# Reading a nanobody interface with 1,4-dihydroxy-6-naphthoate synthase

The target is 1,4-dihydroxy-6-naphthoate synthase from Paenibacillus, possibly just one domain of it. The site spans several strands and neighbouring loops and helices, mixing acidic side chains with hydrophobic patches.

Target sequence: MPHHNLNLFCKIYLDTDLDRAIVLSDISRAIGGQPGPYSSLVHGICDLDVIRNDDFNEQKRKVLPDGFLFSKYLIEIEPSKGIRTETYITTISRLLERLWERGYKAVASCDFEELLLNKGGYNQLQE

Starting nanobody (VHH): EVQLVESGGGLVQAGGSLRLSCAASGFTFSNSMMGWYRQAPGKQRVVVASITRRGRTYYPDSVKGRFTISRDNAKNTVYLQMNSLKPEDTAVYYCAKIAGRWYDVLHWGQGTQVTVSS

Backbone model:
């Protein structure tokens, strides 16, 4: 694993035209897994916030390779206190996988993209 | 139009302190991740501090404990307090609006020179 001073802040850009309510519902399901009070993909592992991207741009989001930076929504993520770096990074990969399974063009942008499944989705946009 | 204007640079003796300011306009400052970068002559521009819209901060080891980034959303201003300055901190310091990872900076300020004499 990288050194413990690795910047673990992560943004996941979501390129979608869906309404905010639908996006929030889908993200909530992706981070919680099955409905229930005891199950959460990210509970106790990550702190996350879902926001509208101030840099959203209808034209620029279509331009490769960095158009994802102009997606409509993003998820800001960082590790909870005391969480091992490996556990945190693995959890982000699982979150991305669940978002991709739901049809989102999700791309992670962080200092540890090489450790994420499909490099956080960046290379998929170039194909 | 995004504008970032740095101030507060200058000449300071080693061990001294400086406070940099960055006045921002042309975007929703309170929703933006902001950072301070520096570039020494002949070197790449590198991050020295970042702050998320909710106020969480990051510092590389080279400045951790000596530098403090802060923001004032009412004044659309981000600050860098630099303490215990060393000659290796000599650089042009840039304010940045950060879009993604550290090298995905979409908007830079003009820069302010900091020179630390031994």
């Amino acid at each position: 694993m990288p050194h413990h001073n690795l910047n673990l802040f992560c943004k996941i850009y979501l390129d979608t035209d869906l309404d905010r309510a639908i996006v929030l519902s889908d993200i909530s399901r992706a981070i919680g897994g099955q409905p229930g009070p005891y199950s959460s993909l990210v509970h106790g592992i990550c702190d996350l916030d879902v926001i509208r991207n101030d840099d959203f741009n209808e034209q620029k989001r279509k331009v490769l390779p960095d158009g994802f930076l102009f997606s409509k929504y993003l998820i800001e993520i960082e590790p909870s206190k005391g969480i091992r770096t490996e556990t945190y990074i693995t959890t982000i990969s699982r979150l991305l996988e669940r978002l991709w399974e739901r049809g989102y063009k999700a791309v992670a942008s962080c200092d540890f993209e090489e450790l994420l499944l499909n490099k956080g989705g960046y290379n998929q946009l170039q194909e | 139009e995004v504008q970032l204007v740095e101030s507060g640079g200058g000449l300071v003796q080693a061990g001294g302190s400086l406070r940099l300011s960055c006045a921002a306009s042309g975007f929703t400052f309170s929703n933006s991740m902001m950072g301070w970068y520096r570039q020494a002559p002949g070197k790449q521009r590198v991050v020295v501090a970042s702050i998320t819209r909710r106020g969480r901060t990051y510092y590389p080891d080279s400045v951790k404990g000596r530098f403090t980034i802060s923001r004032d959303n009412a004044k659309n201003t981000v600050y860098l307090q630099m303490n215990s300055l060393k000659p290796e901190d000599t650089a042009v310091y840039y304010c940045a609006k950060i879009a993604g990872r550290w090298y995905d900076v979409l908007h830079w300020g003009q820069g302010t020179q900091v020179t630390v004499s031994s």

Numbering is sequential along each chain, not by an antibody scheme. All three of the binder's recognition loops, CDR1, CDR2 and CDR3, reach the target. Every structure here is predicted, and every binding outcome is inferred from those predictions rather than measured.

## 1. K97E+R101F

When introduced into this binder, K97E+R101F is predicted to impair binding severely. In the starting CDR3, Lys97 forms a salt bridge with target Asp55, and Arg101 with target Glu113. The variant cannot be placed confidently on the target. Removing positive charge opposite these acids is a likely cause, though neither mutation can be blamed individually. Both are dropped.

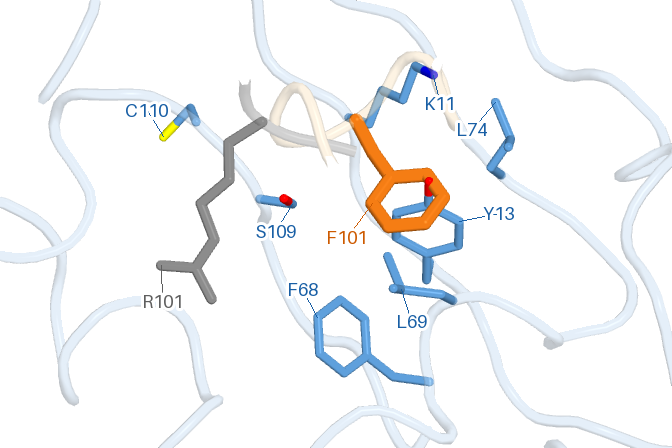
R101F is laid onto the earlier pose near target Tyr13, Ser109 and Cys110, with the old side chain gray, the new one orange and target residues blue. Throughout, dashed lines are the polar contacts of just the one model drawn; the text goes by what most predictions agree on, which may be fewer bonds.

## 2. T52M

For T52M, the model expects binding to fall. Thr52 in CDR2 rests against target Phe9, and with methionine no reliable complex emerges. The longer chain may not fit where compact threonine does, and Thr52 stays.

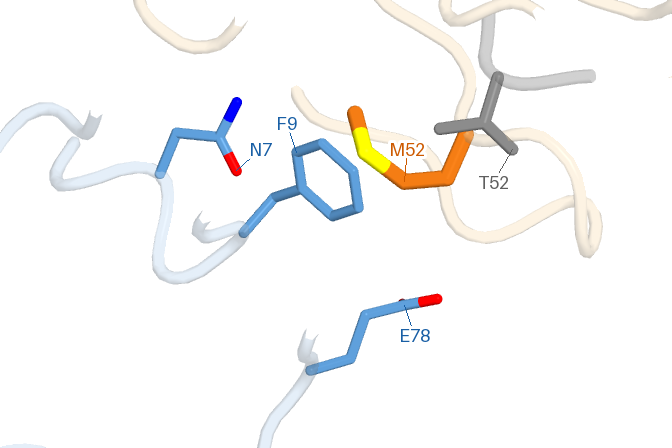
T52M is shown with target Asn7, Phe9 and Glu78.

## 3. Y58S

The predicted call on Y58S is reduced binding. Tyr58 in CDR2 lies against target Asn7, while the serine variant has no dependable placement. Serine keeps a hydroxyl but probably lacks the ring's reach and packing surface. Tyrosine is retained.

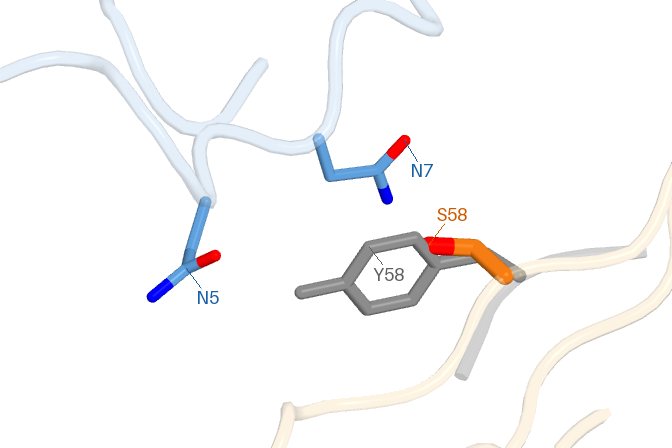
Y58S is shown with target Asn5 and Asn7.

## 4. W102L

Relative to the best design so far, W102L improves predicted binding. In CDR3, Trp102 packs against target Asn7 and Asp111 and hydrogen-bonds to the latter. Leucine keeps both partners, bonding to Asp111 through its backbone.

Elsewhere, binder Ile98 loses its backbone bond to target Lys11, and binder Asp104 and Leu106 lose their packing against target Leu69 and Phe70, respectively. The contacts therefore do not explain the gain, though a smaller side chain may fit more easily. W102L is carried forward.

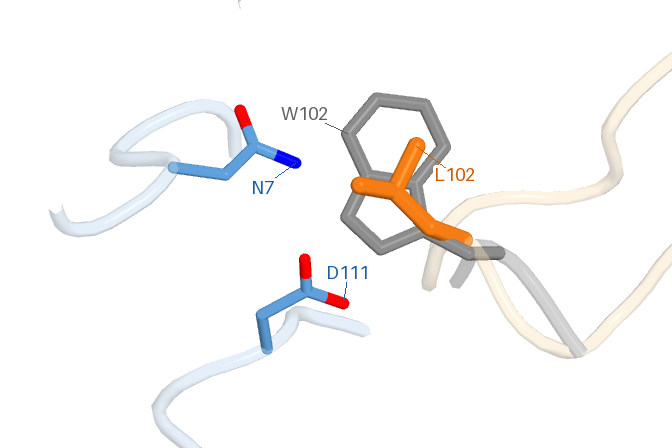
W102L is shown with target Asn7 and Asp111.

## 5. A99G

Introducing A99G is predicted to impair binding. The backbone of CDR3 Ala99 hydrogen-bonds to target Lys11. Glycine keeps that bond and adds one to target Tyr13, while binder Arg101 gains packing against target Ser109. These additions cannot account for the decline; perhaps glycine's flexibility makes the loop costlier to order. Alanine stays.

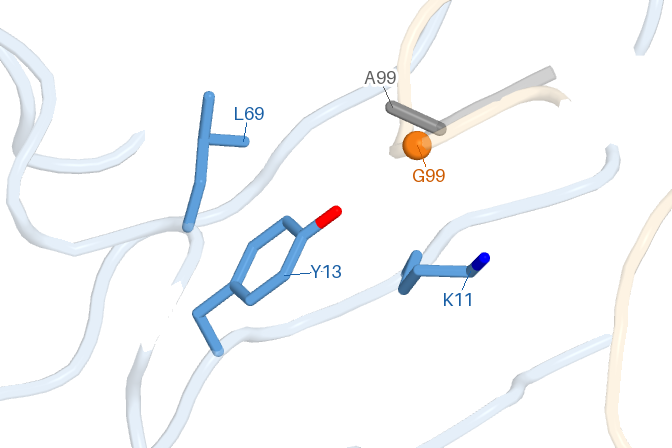
A99G is shown with target Lys11, Tyr13 and Leu69.

## 6. M33W

For M33W, the model expects binding to rise sharply. Met33 in CDR1 packs only against target Phe9. Tryptophan extends across target Phe9, Cys10, Lys11 and Glu76, and hydrogen-bonds to Glu76. Its indole seems well suited to these strands, offering both a broad face and an NH donor for a carboxylate.

Binder Arg53, Arg56 and Asp61 also gain packing against target Glu76, Phe9 and Asn5, respectively. M33W joins W102L in the best design so far.

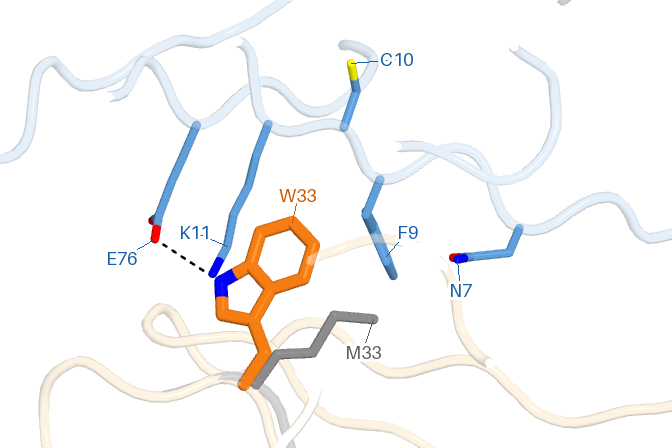
M33W is shown with target Phe9, Cys10, Lys11 and Glu76.

## 7. G100P

The prediction for G100P is greatly reduced binding. Gly100 in CDR3 only grazes target Asn7, Lys11 and Ser109, yet proline leaves the complex without a convincing arrangement. Its ring may forbid a backbone shape that the loop needs. Glycine is kept.

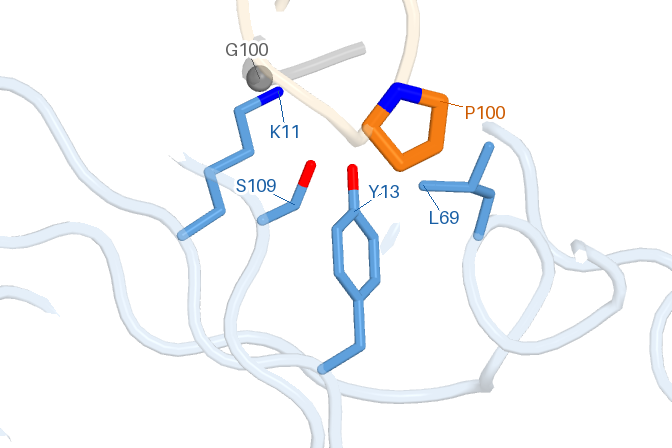
G100P is laid onto the earlier pose beside target Lys11, Tyr13, Leu69 and Ser109.

## 8. Y58L

Compared with the best design so far, Y58L strongly reduces predicted binding. Binder Tyr58 now lies along target Asn5, Leu6 and Asn7 and hydrogen-bonds to the Asn5 backbone. Leucine packs against target Asn7 and Phe9 instead, and binder Tyr59 and Asp61 lose contacts with Asn5. Together with Y58S, this suggests that holding this target loop takes a ring and a well-placed hydroxyl. Tyr58 remains.

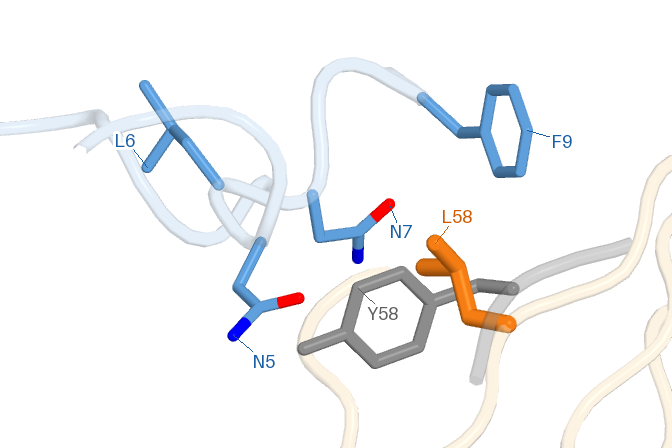
Y58L is shown with target Asn5, Leu6, Asn7 and Phe9.

## 9. L106D

When introduced into this binder, L106D is predicted to impair binding badly. Leu106 in CDR3 makes only glancing contact with target Asp55, and the aspartate variant yields no trustworthy pose. Repulsion between neighbouring carboxylates is a plausible reason. The mutation is dropped.

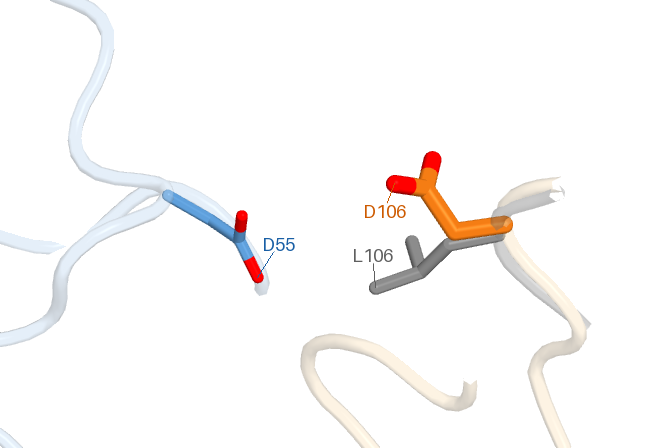
L106D is laid onto the earlier pose beside target Asp55.

## 10. R101K+D104L

For R101K+D104L, the model expects binding to rise. In CDR3, Lys101 preserves arginine's salt bridge to target Glu113 and its packing against Cys110 and Glu113. It gives up target Tyr122 but gains backbone hydrogen bonding with target Ser109.

Binder Asp104 only brushes Ser109, whereas Leu104 also lightly touches target Phe68 and Leu69, and binder Leu106 now settles against Leu69. Leucine may suit this hydrophobic patch better than a charge does, but this variant alone cannot separate the mutations. Both are carried forward.

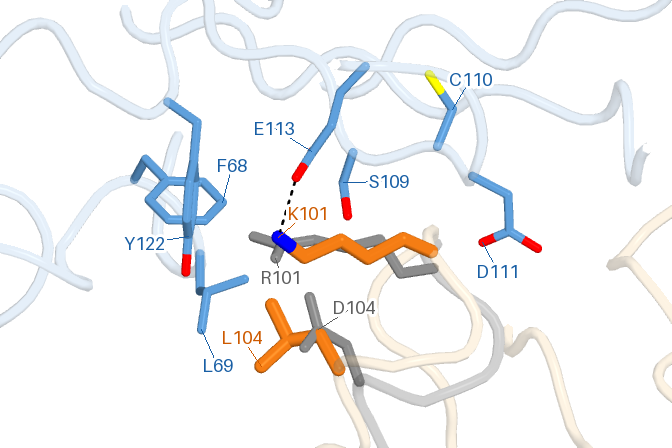
R101K+D104L is shown with target Phe68, Leu69, Ser109, Cys110, Glu113 and Tyr122.

## 11. R56T+L106S

The predicted call on R56T+L106S is much weaker binding. Arg56 in CDR2 packs against target Phe9 and Glu78 and forms a salt bridge with Glu78. Threonine retains only packing and a hydrogen bond with Glu78. In CDR3, Ser106 loses leucine's hold on target Leu69. Binder Arg53 and Tyr58 also lose packing against target Glu76 and Leu6, respectively. Either mutation or both could be responsible, and neither is kept.

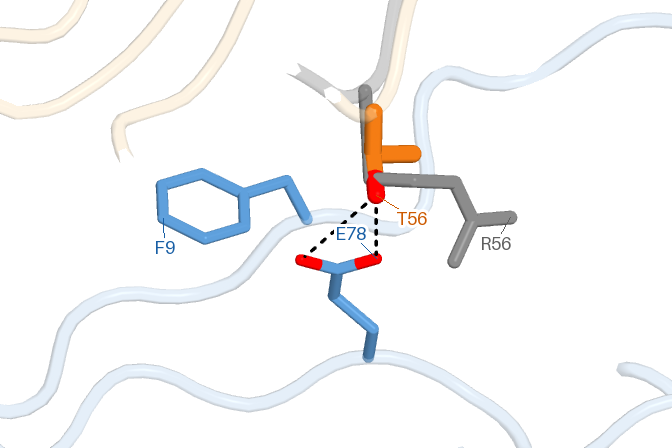
R56T is shown with target Phe9 and Glu78.

## 12. K101R

Relative to the best design so far, K101R does essentially nothing to predicted binding. The restored arginine shifts the packing somewhat but keeps the salt bridge to target Glu113 and a backbone bond to target Ser109. Since either base serves, the gain in variant 10 probably comes mainly from D104L. Lys101 stays.

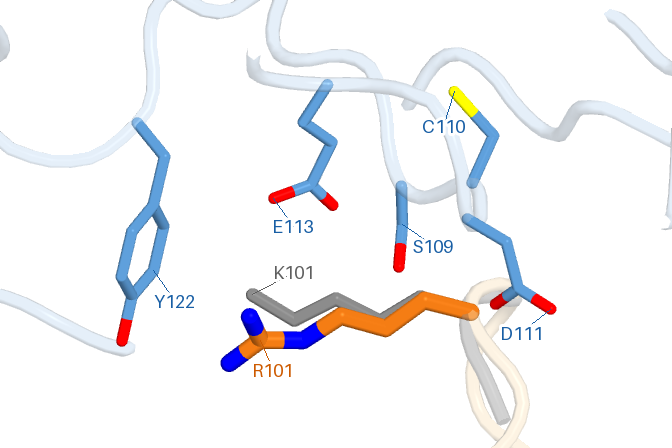
K101R is shown with target Ser109, Cys110, Asp111 and Glu113.

## 13. R54K

Introducing R54K has no appreciable effect on predicted binding. Arg54 in CDR2 forms salt bridges with target Asp49 and Glu78, while lysine pairs only with Asp49. The link to Glu78 appears dispensable, perhaps because binder Arg56 also engages that acid. Arg54 is retained.

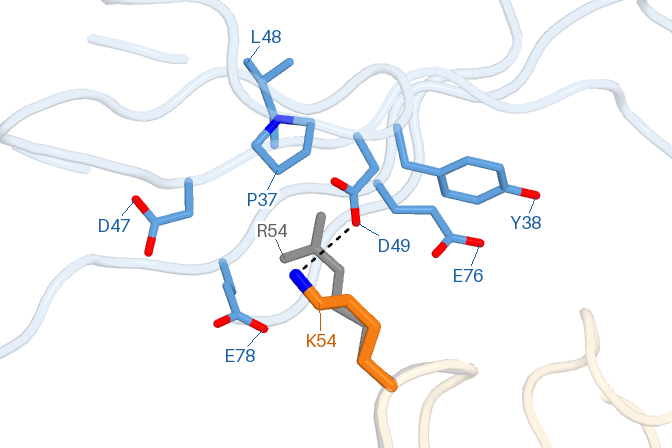
R54K is shown with target Tyr38, Asp47, Asp49 and Glu78.

## 14. T28A

For T28A, the model expects binding to hold. Threonine and alanine at this CDR1 position both rest against target Asp54, suggesting that the hydroxyl adds little here. The best design so far keeps Thr28.

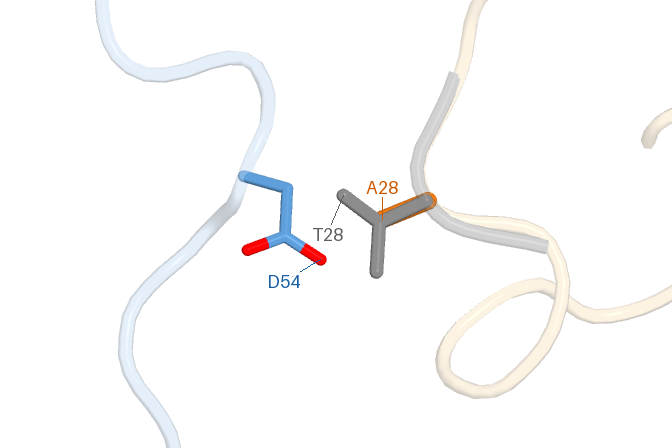
T28A is shown with target Asp54.

## 15. R53F

The prediction for R53F is a large loss of binding. Arg53 in CDR2 forms salt bridges with target Asp49 and Glu76 and packs against target Ile51 and Glu76. Phenylalanine keeps only the Glu76 packing, and its neutral ring probably cannot make up for the lost charge pairing. Arginine stays.

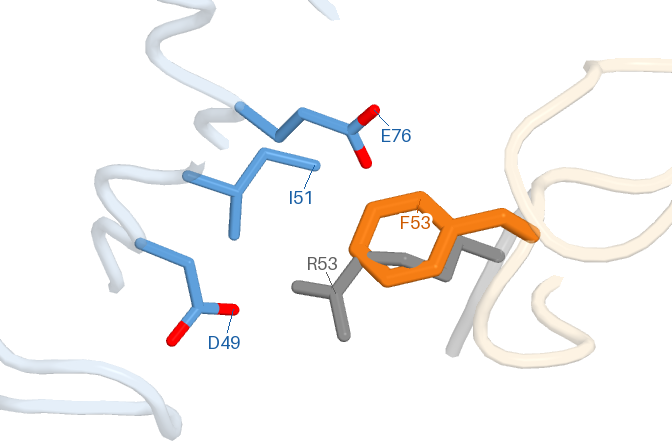
R53F is shown with target Asp49, Ile51 and Glu76.

## 16. L102K

Against the best design so far, L102K sharply reduces predicted binding. Binder Leu102 sits against target Asn7 and Asp111, with a backbone bond to Asp111, whereas the lysine variant finds no reliable placement. A nearby acid does not guarantee a useful salt bridge, and this spot may favor compact nonpolar packing. Leucine is kept.

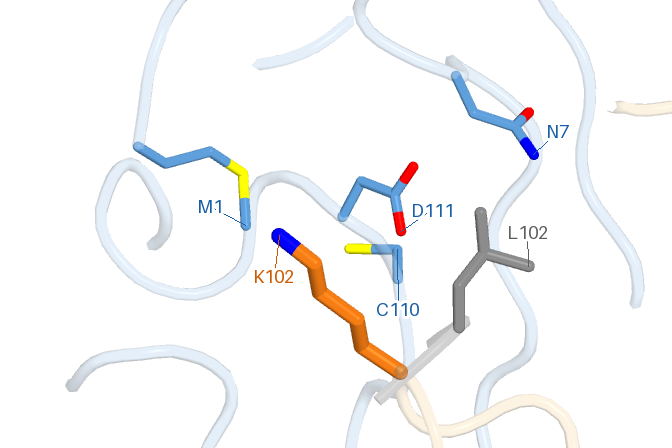
L102K is shown with target Met1, Asn7, Cys110 and Asp111.

## What this target wants from a binder

The best design overall is variant 10, which carries M33W+R101K+W102L+D104L. It is predicted to bind far better than the start, with a confidently modelled interface.

Final sequence: EVQLVESGGGLVQAGGSLRLSCAASGFTFSNSWMGWYRQAPGKQRVVVASITRRGRTYYPDSVKGRFTISRDNAKNTVYLQMNSLKPEDTAVYYCAKIAGKLYLVLHWGQGTQVTVSS

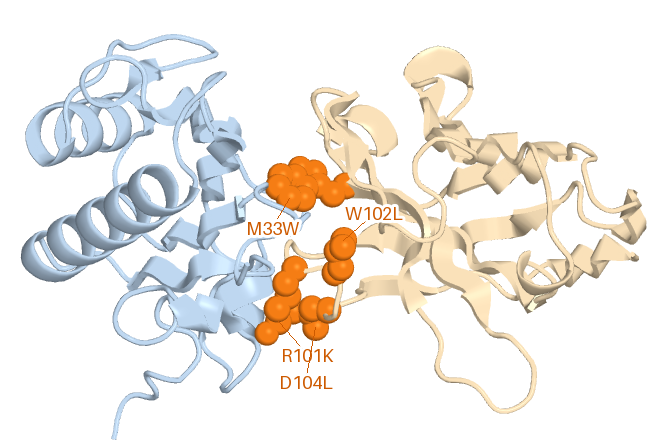
The whole final complex shows the target in pale blue, the binder in pale orange and the M33W+R101K+W102L+D104L side chains as orange spheres.

On the target's strands, the predictions favor a broad, hydrogen-bonding Trp33 and a compact Thr52 from the binder, both against target Phe9. Along the target loop from Asn5 to Asn7, they favor binder Tyr58 over serine or leucine.

They also favor positive charge facing target Asp49 and Glu76, supplied by binder Arg53. Binder positions 54 and 101 accept either lysine or arginine. Binder Arg56 and Lys97 form further salt bridges, though neither is tested alone.

In CDR3, the predictions favor Ala99 and Gly100, probably for loop shape, and leucines at 102, 104 and 106, the latter two near target Leu69. They argue against glycine at 99, proline at 100, lysine at 102 and aspartate at 106.